Biochemist: The target is a deazaflavin-dependent nitroreductase family protein from the Terrabacteria group.

Its sequence, possibly a single domain: MNPTDSPIDWVAKHIKEYIETDGRKGHRRWGVTTLLLITRGRRSGLPRRTALIYGTDGERLVVVGSNGGADAHPAWYLNLLAEPSAHVQVGAEQFAVTAVEAEGEERERLWEMMAGLWADYERYRTGTSRAIPVVVLERAGPSAG

The starting 77-residue minibinder: DNFNEKETVDFKGFPKSKLVYIIQAESIKKAGADLDDKKDAAKYVYEYLSLNGANPDFTEKDYIEFADLMVKIYRQQ

Here is the predicted structure of the unmutated complex.
């Protein structure tokens, strides 16, 4: 699987360094931890790679679709709505995940956890009318079927 | 109150008010970015947006232009 890298050299370098150093460069940035998420592009079908802040809830990974405060949902979230199977790299570990959007009380608990890690999420919530999604990434197990 | 915001409503889906929010964070100074160096400022914008889960389909020129707006707003404070 060879996700399309950015044509901008310093953007591509950031992702490449994360991969080549098993996360020693890039896993922790500005006091938070990040993962690489690989989703299937909903229009192209091609893999797309992006870096995201993540939190943990037991063995589950949690990411937030704040899109930097933009009014639209981020592409990676829309890709996951179309195809919830994805892959991640967390530091040196790489594995398949299934995405599930958190709802209700679980969403509120995880939101508070994530806003505790990165306070800007709360500022974005009050500044946008769209509901900012909270996505749980669970390790994909063997198929039941 | 620092410039006429009525002339610009957004930059590629980011409302201009969000740019002001970004610039009011003291994180610019803590990041150590040389705001007079266009590429360094653009890299700061990339890092900040990426951390916030924004992976827009920006060209390098777009990042530079975004950073230029950010720096102008920052210097008027």
């Amino acid at each position: 699987m060879n996700p399309t890298d950015s044509p901008i050299d310093w953007v591509a370098k950031h992702i490449k360094e994360y991969i080549e150093t098993d996360g020693r460069k890039g896993h922790r940035r500005w006091g938070v931890t990040t993962l690489l998420l690989i989703t299937r592009g909903r229009r192209s079908g091609l893999p797309r790679r992006t870096a995201l802040i993540y939190g943990t809830d037991g063995e589950r990974l949690v990411v937030v679709g704040s899109n930097g405060g933009a009014d639209a949902h981020p592409a990676w979230y829309l890709n996951l709505l179309a195809e919830p199977s994805a892959h991640v790299q967390v530091g040196a570990e790489q594995f398949a995940v299934t995405a599930v959007e958190a709802e209700g009380e679980e969403r509120e608990r995880l939101w508070e956890m994530m806003a505790g890690l990165w306070a800007d999420y709360e500022r974005y919530r009050t500044g946008t009318s769209r509901a900012i999604p909270v996505v749980v990434l669970e390790r994909a197990g063997p198929s039941a079927g | 109150d620092n410039f006429n915001e009525k002339e610009t409503v957004d930059f590629k889906g980011f409302p201009k008010s969000k740019l002001v929010y970004i610039i009011q964070a003291e994180s610019i100074k803590k990041a150590g970015a040389d705001l007079d160096d266009k590429k360094d400022a653009a890299k700061y914008v990339y890092e900040y947006l990426s951390l916030n889960g924004a992976n827009p389909d920006f060209t390098e020129k777009d990042y530079i232009e975004f950073a230029d707006l950010m720096v102008k707003i920052y210097r008027q404070q």

How does this design sit on the target?

Structural biologist: The model cannot place it with confidence. All structures and binding changes here are computed from each variant's predicted interface, not measured.

Biochemist: What happens with T8I+E47Y, in the binder's first strand and second helix?

Structural biologist: Neither original residue has reliable contacts. Predicted affinity increases greatly, making this the best design so far, and both edits carry forward. Binder Tyr47 lies against target His14, Arg29 and Trp30, while binder Ile8 only grazes target Asp71. An aromatic ring plausibly suits those broad side chains, though neither edit is tested alone.

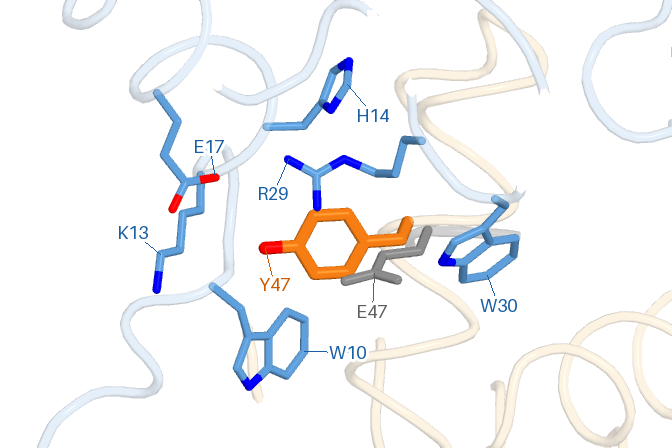
E47Y, old side chain gray and new orange, with target residues including His14, Arg29 and Trp30 in blue. Throughout, dashed lines are the polar contacts of just the one model drawn; the description keeps to bonds found in a majority of the models.

Biochemist: What about adding K16D+Y46S?

Structural biologist: Binder Lys16, in strand 2, hydrogen-bonds to the target's Gly68 backbone and touches its Ala70. Binder Tyr46, in helix 2, meets target Trp10, Val11 and His14. This candidate ranks far worse. Asp16 makes only glancing contact, and Ser46 bonds to the backbone of target Pro7. Contacts gained elsewhere apparently cannot offset the losses.

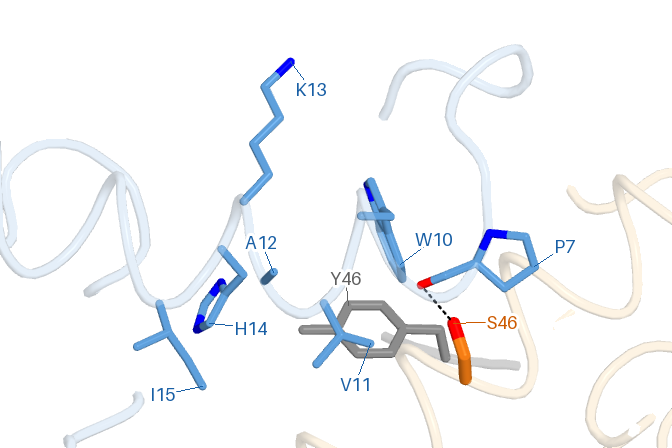
Y46S beside target Pro7, Trp10, Val11 and His14.

Biochemist: And A31I+Y46F?

Structural biologist: Binder Ala31, in helix 1, touches target Trp30, while binder Tyr46 covers the patch around target Trp10. By the model, the pair is far less likely to bind, and its placement is uncertain. Either the added bulk or the missing hydroxyl could be responsible.

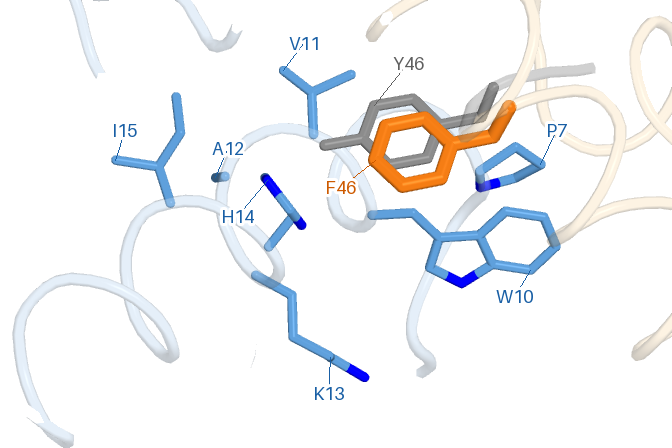
Y46F with target Trp10, Val11, Ala12, Lys13 and His14.

Biochemist: How does A31Y do alone?

Structural biologist: It replaces the methyl group facing target Trp30, and predicted affinity decreases sharply. Tyr31 reaches target Trp30 and Trp118, but hydrogen bonds to the target backbone at Gly68, Asp71 and Thr126 disappear. The large ring probably nudges the binder out of position.

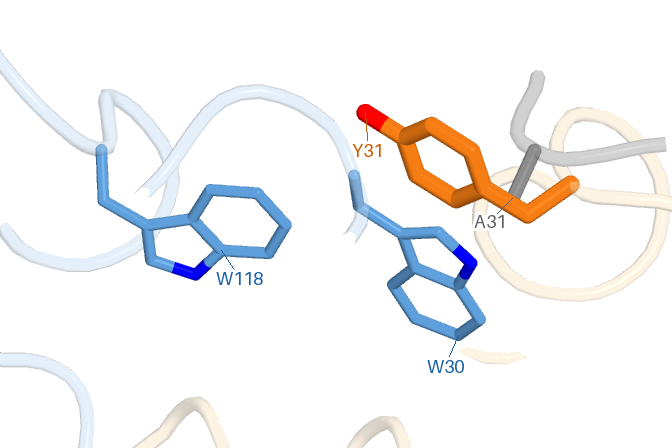
A31Y next to target Trp30 and Trp118.

Biochemist: What about the loop edits K6S+G53L?

Structural biologist: Binder Lys6 bonds to the backbone of target Thr126, and binder Gly53 brushes target Thr50, Ala51, Leu52, Asn67, Pro74 and Trp76. The candidate ranks far worse and has no dependable pose. Leucine may not fit that enclosed spot, although losing the lysine could also matter.

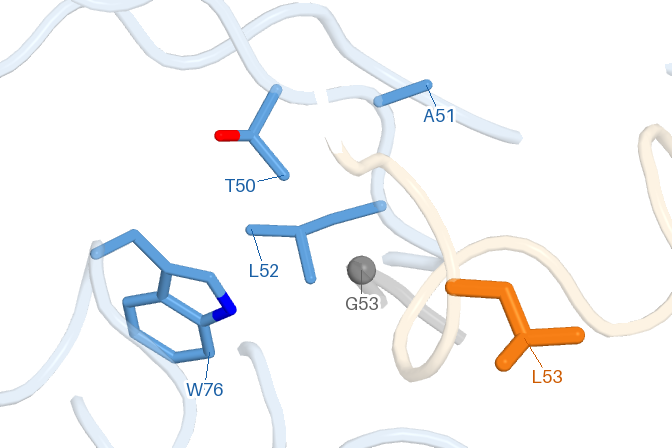
G53L overlaid on the earlier pose, with target Thr50, Ala51, Leu52 and Trp76.

Biochemist: And I23N+G53M?

Structural biologist: Besides that enclosed glycine, this changes binder Ile23 in helix 1, which rests against target Asp120, Arg123 and Tyr124. Binding is predicted to be much weaker, with no clear docking. Crowding at position 53 would again fit, but so would losing isoleucine's nonpolar surface.

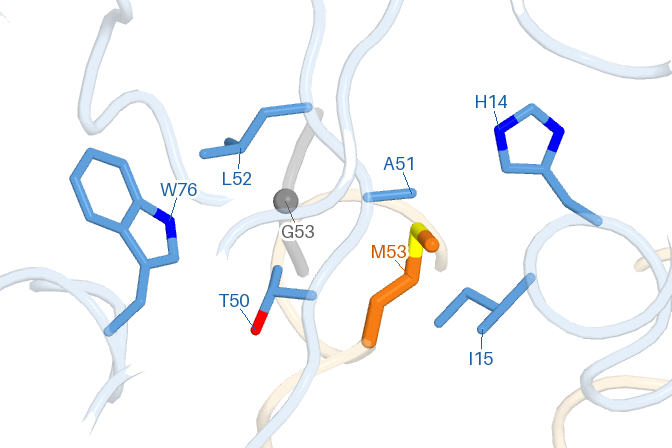
G53M overlaid on the earlier pose, near target Ala51, Leu52 and Trp76.

Biochemist: What does A54V+E60Q do?

Structural biologist: The binder's loop residue Ala54 touches target Asn67, and binder Glu60, in helix 3, touches target Ile8. The pair is expected to hurt considerably. Both contacts survive and Gln60 adds target Pro7, but binder Asn52 loses its hydrogen bond to target Trp118, and some packing goes too. Branched valine might distort the loop, though its effect is not isolated.

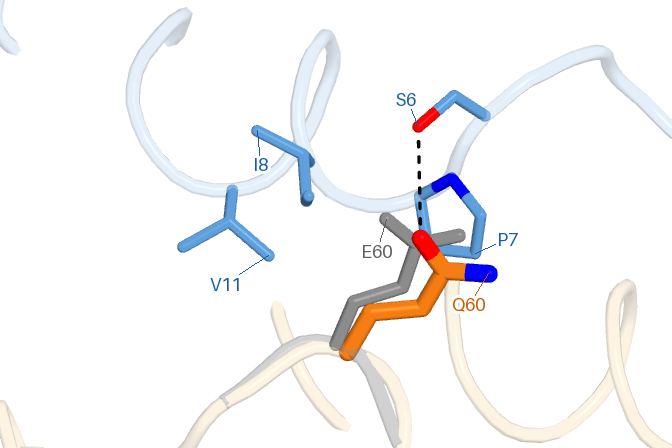
E60Q with target Ser6, Pro7, Ile8 and Val11.

Biochemist: How about S27V+L51P?

Structural biologist: Binder Ser27, in helix 1, hydrogen-bonds to target Asp120. Binder Leu51, in helix 2, nestles against target Arg29, Trp30 and Ile53, and bonds backbone to backbone with that isoleucine. Predicted affinity decreases steeply, and no trustworthy pose emerges. Either edit could break a bond, since valine lacks a hydroxyl and proline lacks a backbone NH.

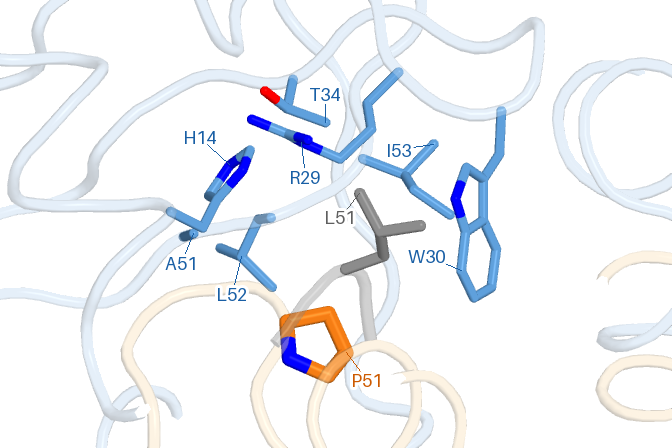
L51P overlaid on the earlier pose, with target Arg29, Trp30 and Ile53.

Biochemist: And Y63F?

Structural biologist: Binder Tyr63, in helix 3, leans on target Trp10. The candidate ranks about the same and is not carried forward. Phe63 keeps that contact and adds target Val11, while binder Ile28 leaves target Trp30. The hydroxyl seems dispensable.

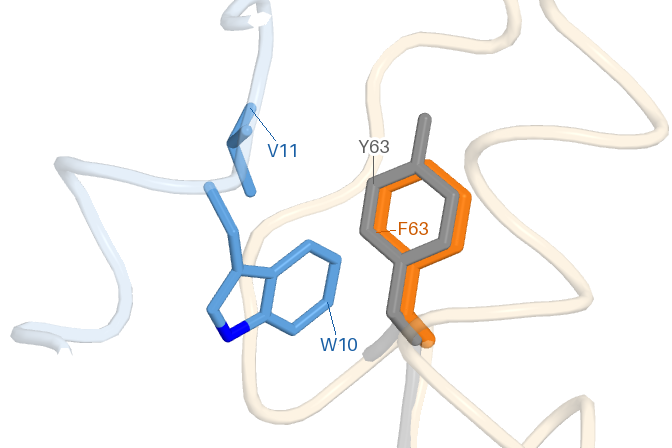
Y63F beside target Trp10 and Val11.

Biochemist: What comes of L19K+I23R, both in helix 1?

Structural biologist: Binder Leu19 contacts target Thr126, and binder Ile23 contacts target Asp120, Arg123 and Tyr124. The model finds this candidate much less likely to bind. It docks differently, and neither new residue holds a steady target contact. This face of the helix probably needs nonpolar packing that long, charged side chains supply poorly.

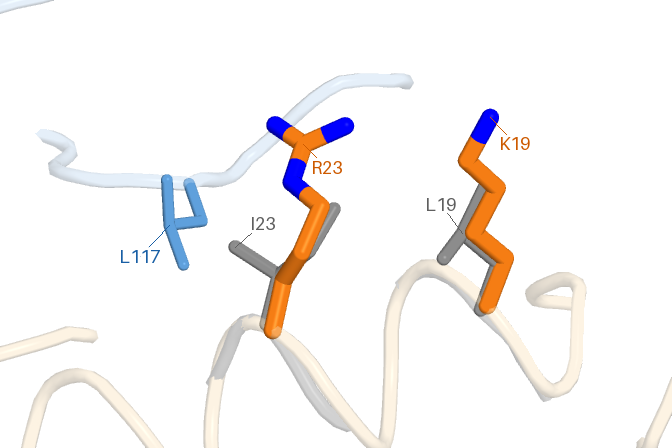
L19K+I23R with target Leu117, the old binder overlaid on the new pose.

Biochemist: And I28W+Y48S?

Structural biologist: Binder Ile28, in helix 1, touches target Trp30. Binder Tyr48, in helix 2, fits against target Trp30, Trp118 and Asp120, and hydrogen-bonds to target Asp120 and Tyr124. The pair ranks far worse and cannot be placed reliably. Serine is probably too short to stand in for tyrosine, and the new tryptophan may add crowding.

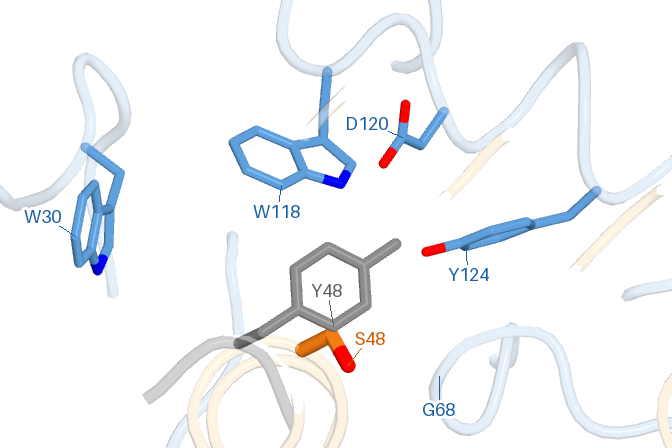
Y48S among target Trp30, Trp118, Asp120 and Tyr124.

Biochemist: What about S27E?

Structural biologist: It removes the binder hydroxyl bonded to target Asp120, and the candidate is predicted to bind more weakly. Glu27 still touches that aspartate, bringing two negative charges together. Repulsion is the likely cause, and may explain why binder Leu19 and Tyr48 also lose some packing.

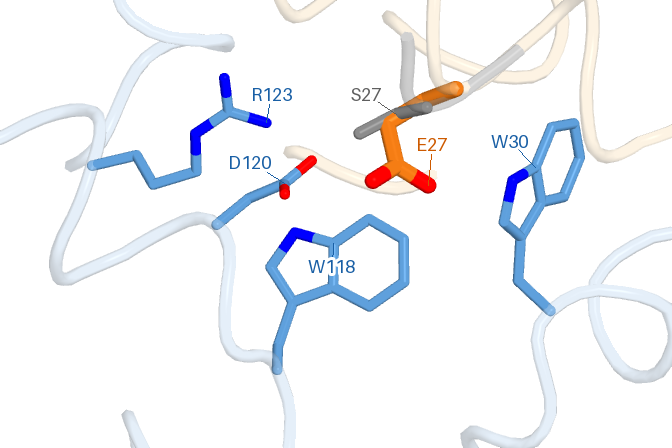
S27E near target Asp120 and Arg123.

Biochemist: How does Y48K+E60N fare?

Structural biologist: It replaces binder Tyr48, which spans target Trp30, Trp118, Asp120 and Tyr124, and binder Glu60, which touches target Ile8. Predicted affinity decreases greatly, leaving the pose unresolved. Lysine could in principle pair with the aspartate, but probably cannot reproduce the ring's packing. E60N may contribute too.

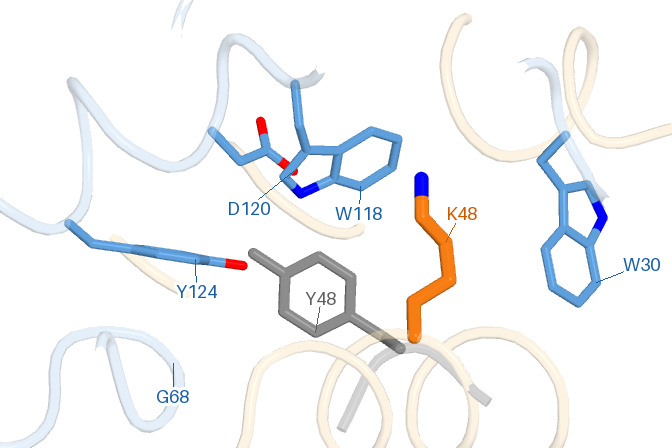
Y48K among target Trp30, Trp118, Asp120 and Tyr124.

Biochemist: And Y63W?

Structural biologist: This enlarges the binder ring resting on target Trp10, and it ranks far worse. Trp63 loses that contact and only skims target Ile8, while binder Ile28, Tyr48 and Leu51 each lose some packing. Since phenylalanine is tolerated, ring size or shape is the likely problem.

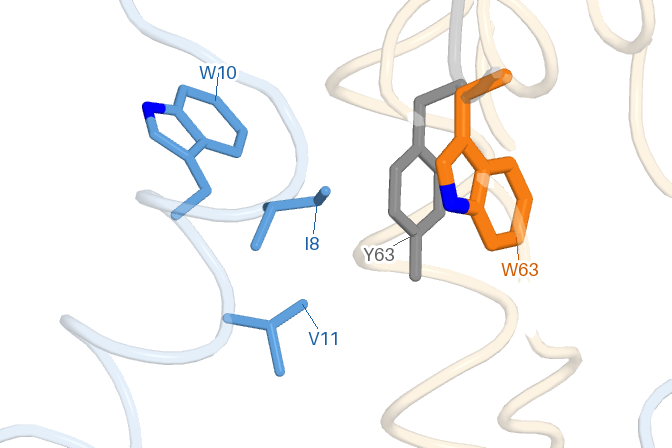
Y63W beside target Ile8, Trp10 and Val11.

Biochemist: What does L51P do by itself?

Structural biologist: The binder's leucine covers target Arg29, Trp30 and Ile53, with a backbone bond to the last. This edit alone is expected to hurt badly. The pose changes, and Pro51 touches target Ile53 and Trp118 without that bond. Proline's constrained backbone and smaller reach probably both count against it.

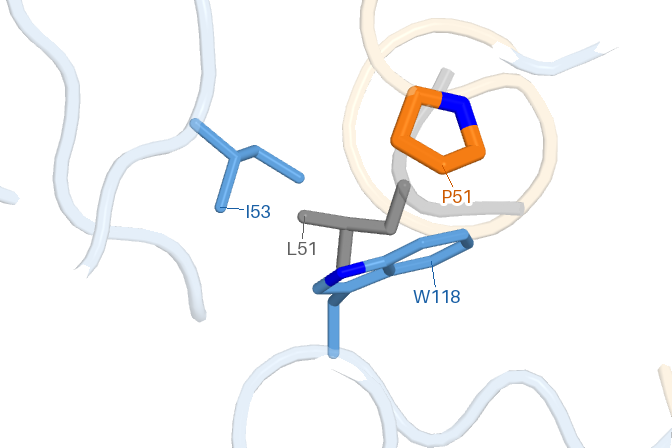
L51P with target Ile53 and Trp118, the old binder overlaid on the new pose.

Biochemist: And K16M?

Structural biologist: Binder Lys16 bonds to the target's Gly68 backbone and lies against its Ala70. With methionine, the candidate is predicted to bind more tightly and becomes the best design so far. Met16 keeps the alanine contact without the bond. Binder Ile8 settles onto target Asp71 and binder Tyr63 onto target Val11, while binder Val20 and Ile28 lose contacts. A nonpolar chain may suit alanine better, but these mixed changes do not fully explain the gain.

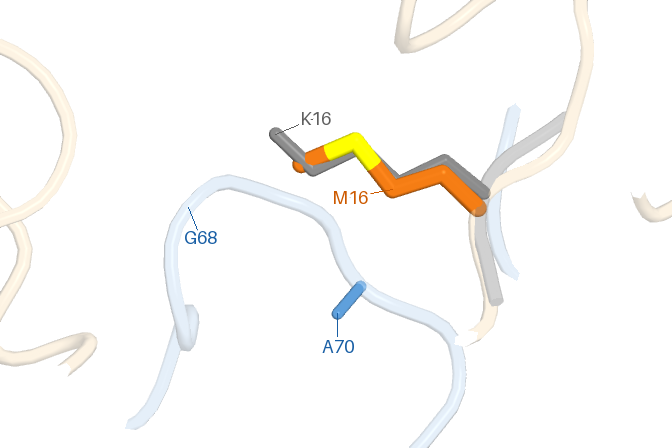
K16M next to target Gly68 and Ala70.

Biochemist: Which design is best overall?

Structural biologist: T8I+K16M+E47Y, which ranks far better than the start and has a confidently predicted interface.

Its sequence: DNFNEKEIVDFKGFPMSKLVYIIQAESIKKAGADLDDKKDAAKYVYYYLSLNGANPDFTEKDYIEFADLMVKIYRQQ

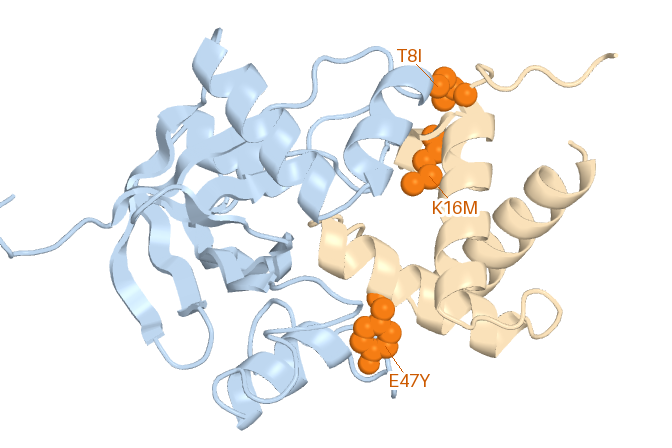
The final complex, target pale blue and binder pale orange, with side chains that differ from the start as orange spheres.

Biochemist: So what does this target want from a binder?

Structural biologist: The predictions favor an aromatic helix 2. Binder Tyr46 covers target Trp10 and Val11 and bonds to the nearby backbone, binder Tyr47 meets target His14, Arg29 and Trp30, and binder Tyr48 combines tryptophan packing with bonds to target Asp120 and Tyr124. Binder Leu51 and Gly53 pair with the target backbone, while binder Asn52 bonds to target Ser66, Trp118 and Tyr124.

Around that core, they favor nonpolar side chains at binder positions 16, 19 and 23, a small hydrogen-bonding residue at 27, a small residue at 31, and tyrosine or phenylalanine at 63. They disfavor negative charge at 27, tyrosine at 31, proline at 51 and tryptophan at 63. Paired edits also suggest, less certainly, avoiding bulk at 53 and 54, positive charge at 19 and 23, and replacement of the tyrosines at 46 and 48.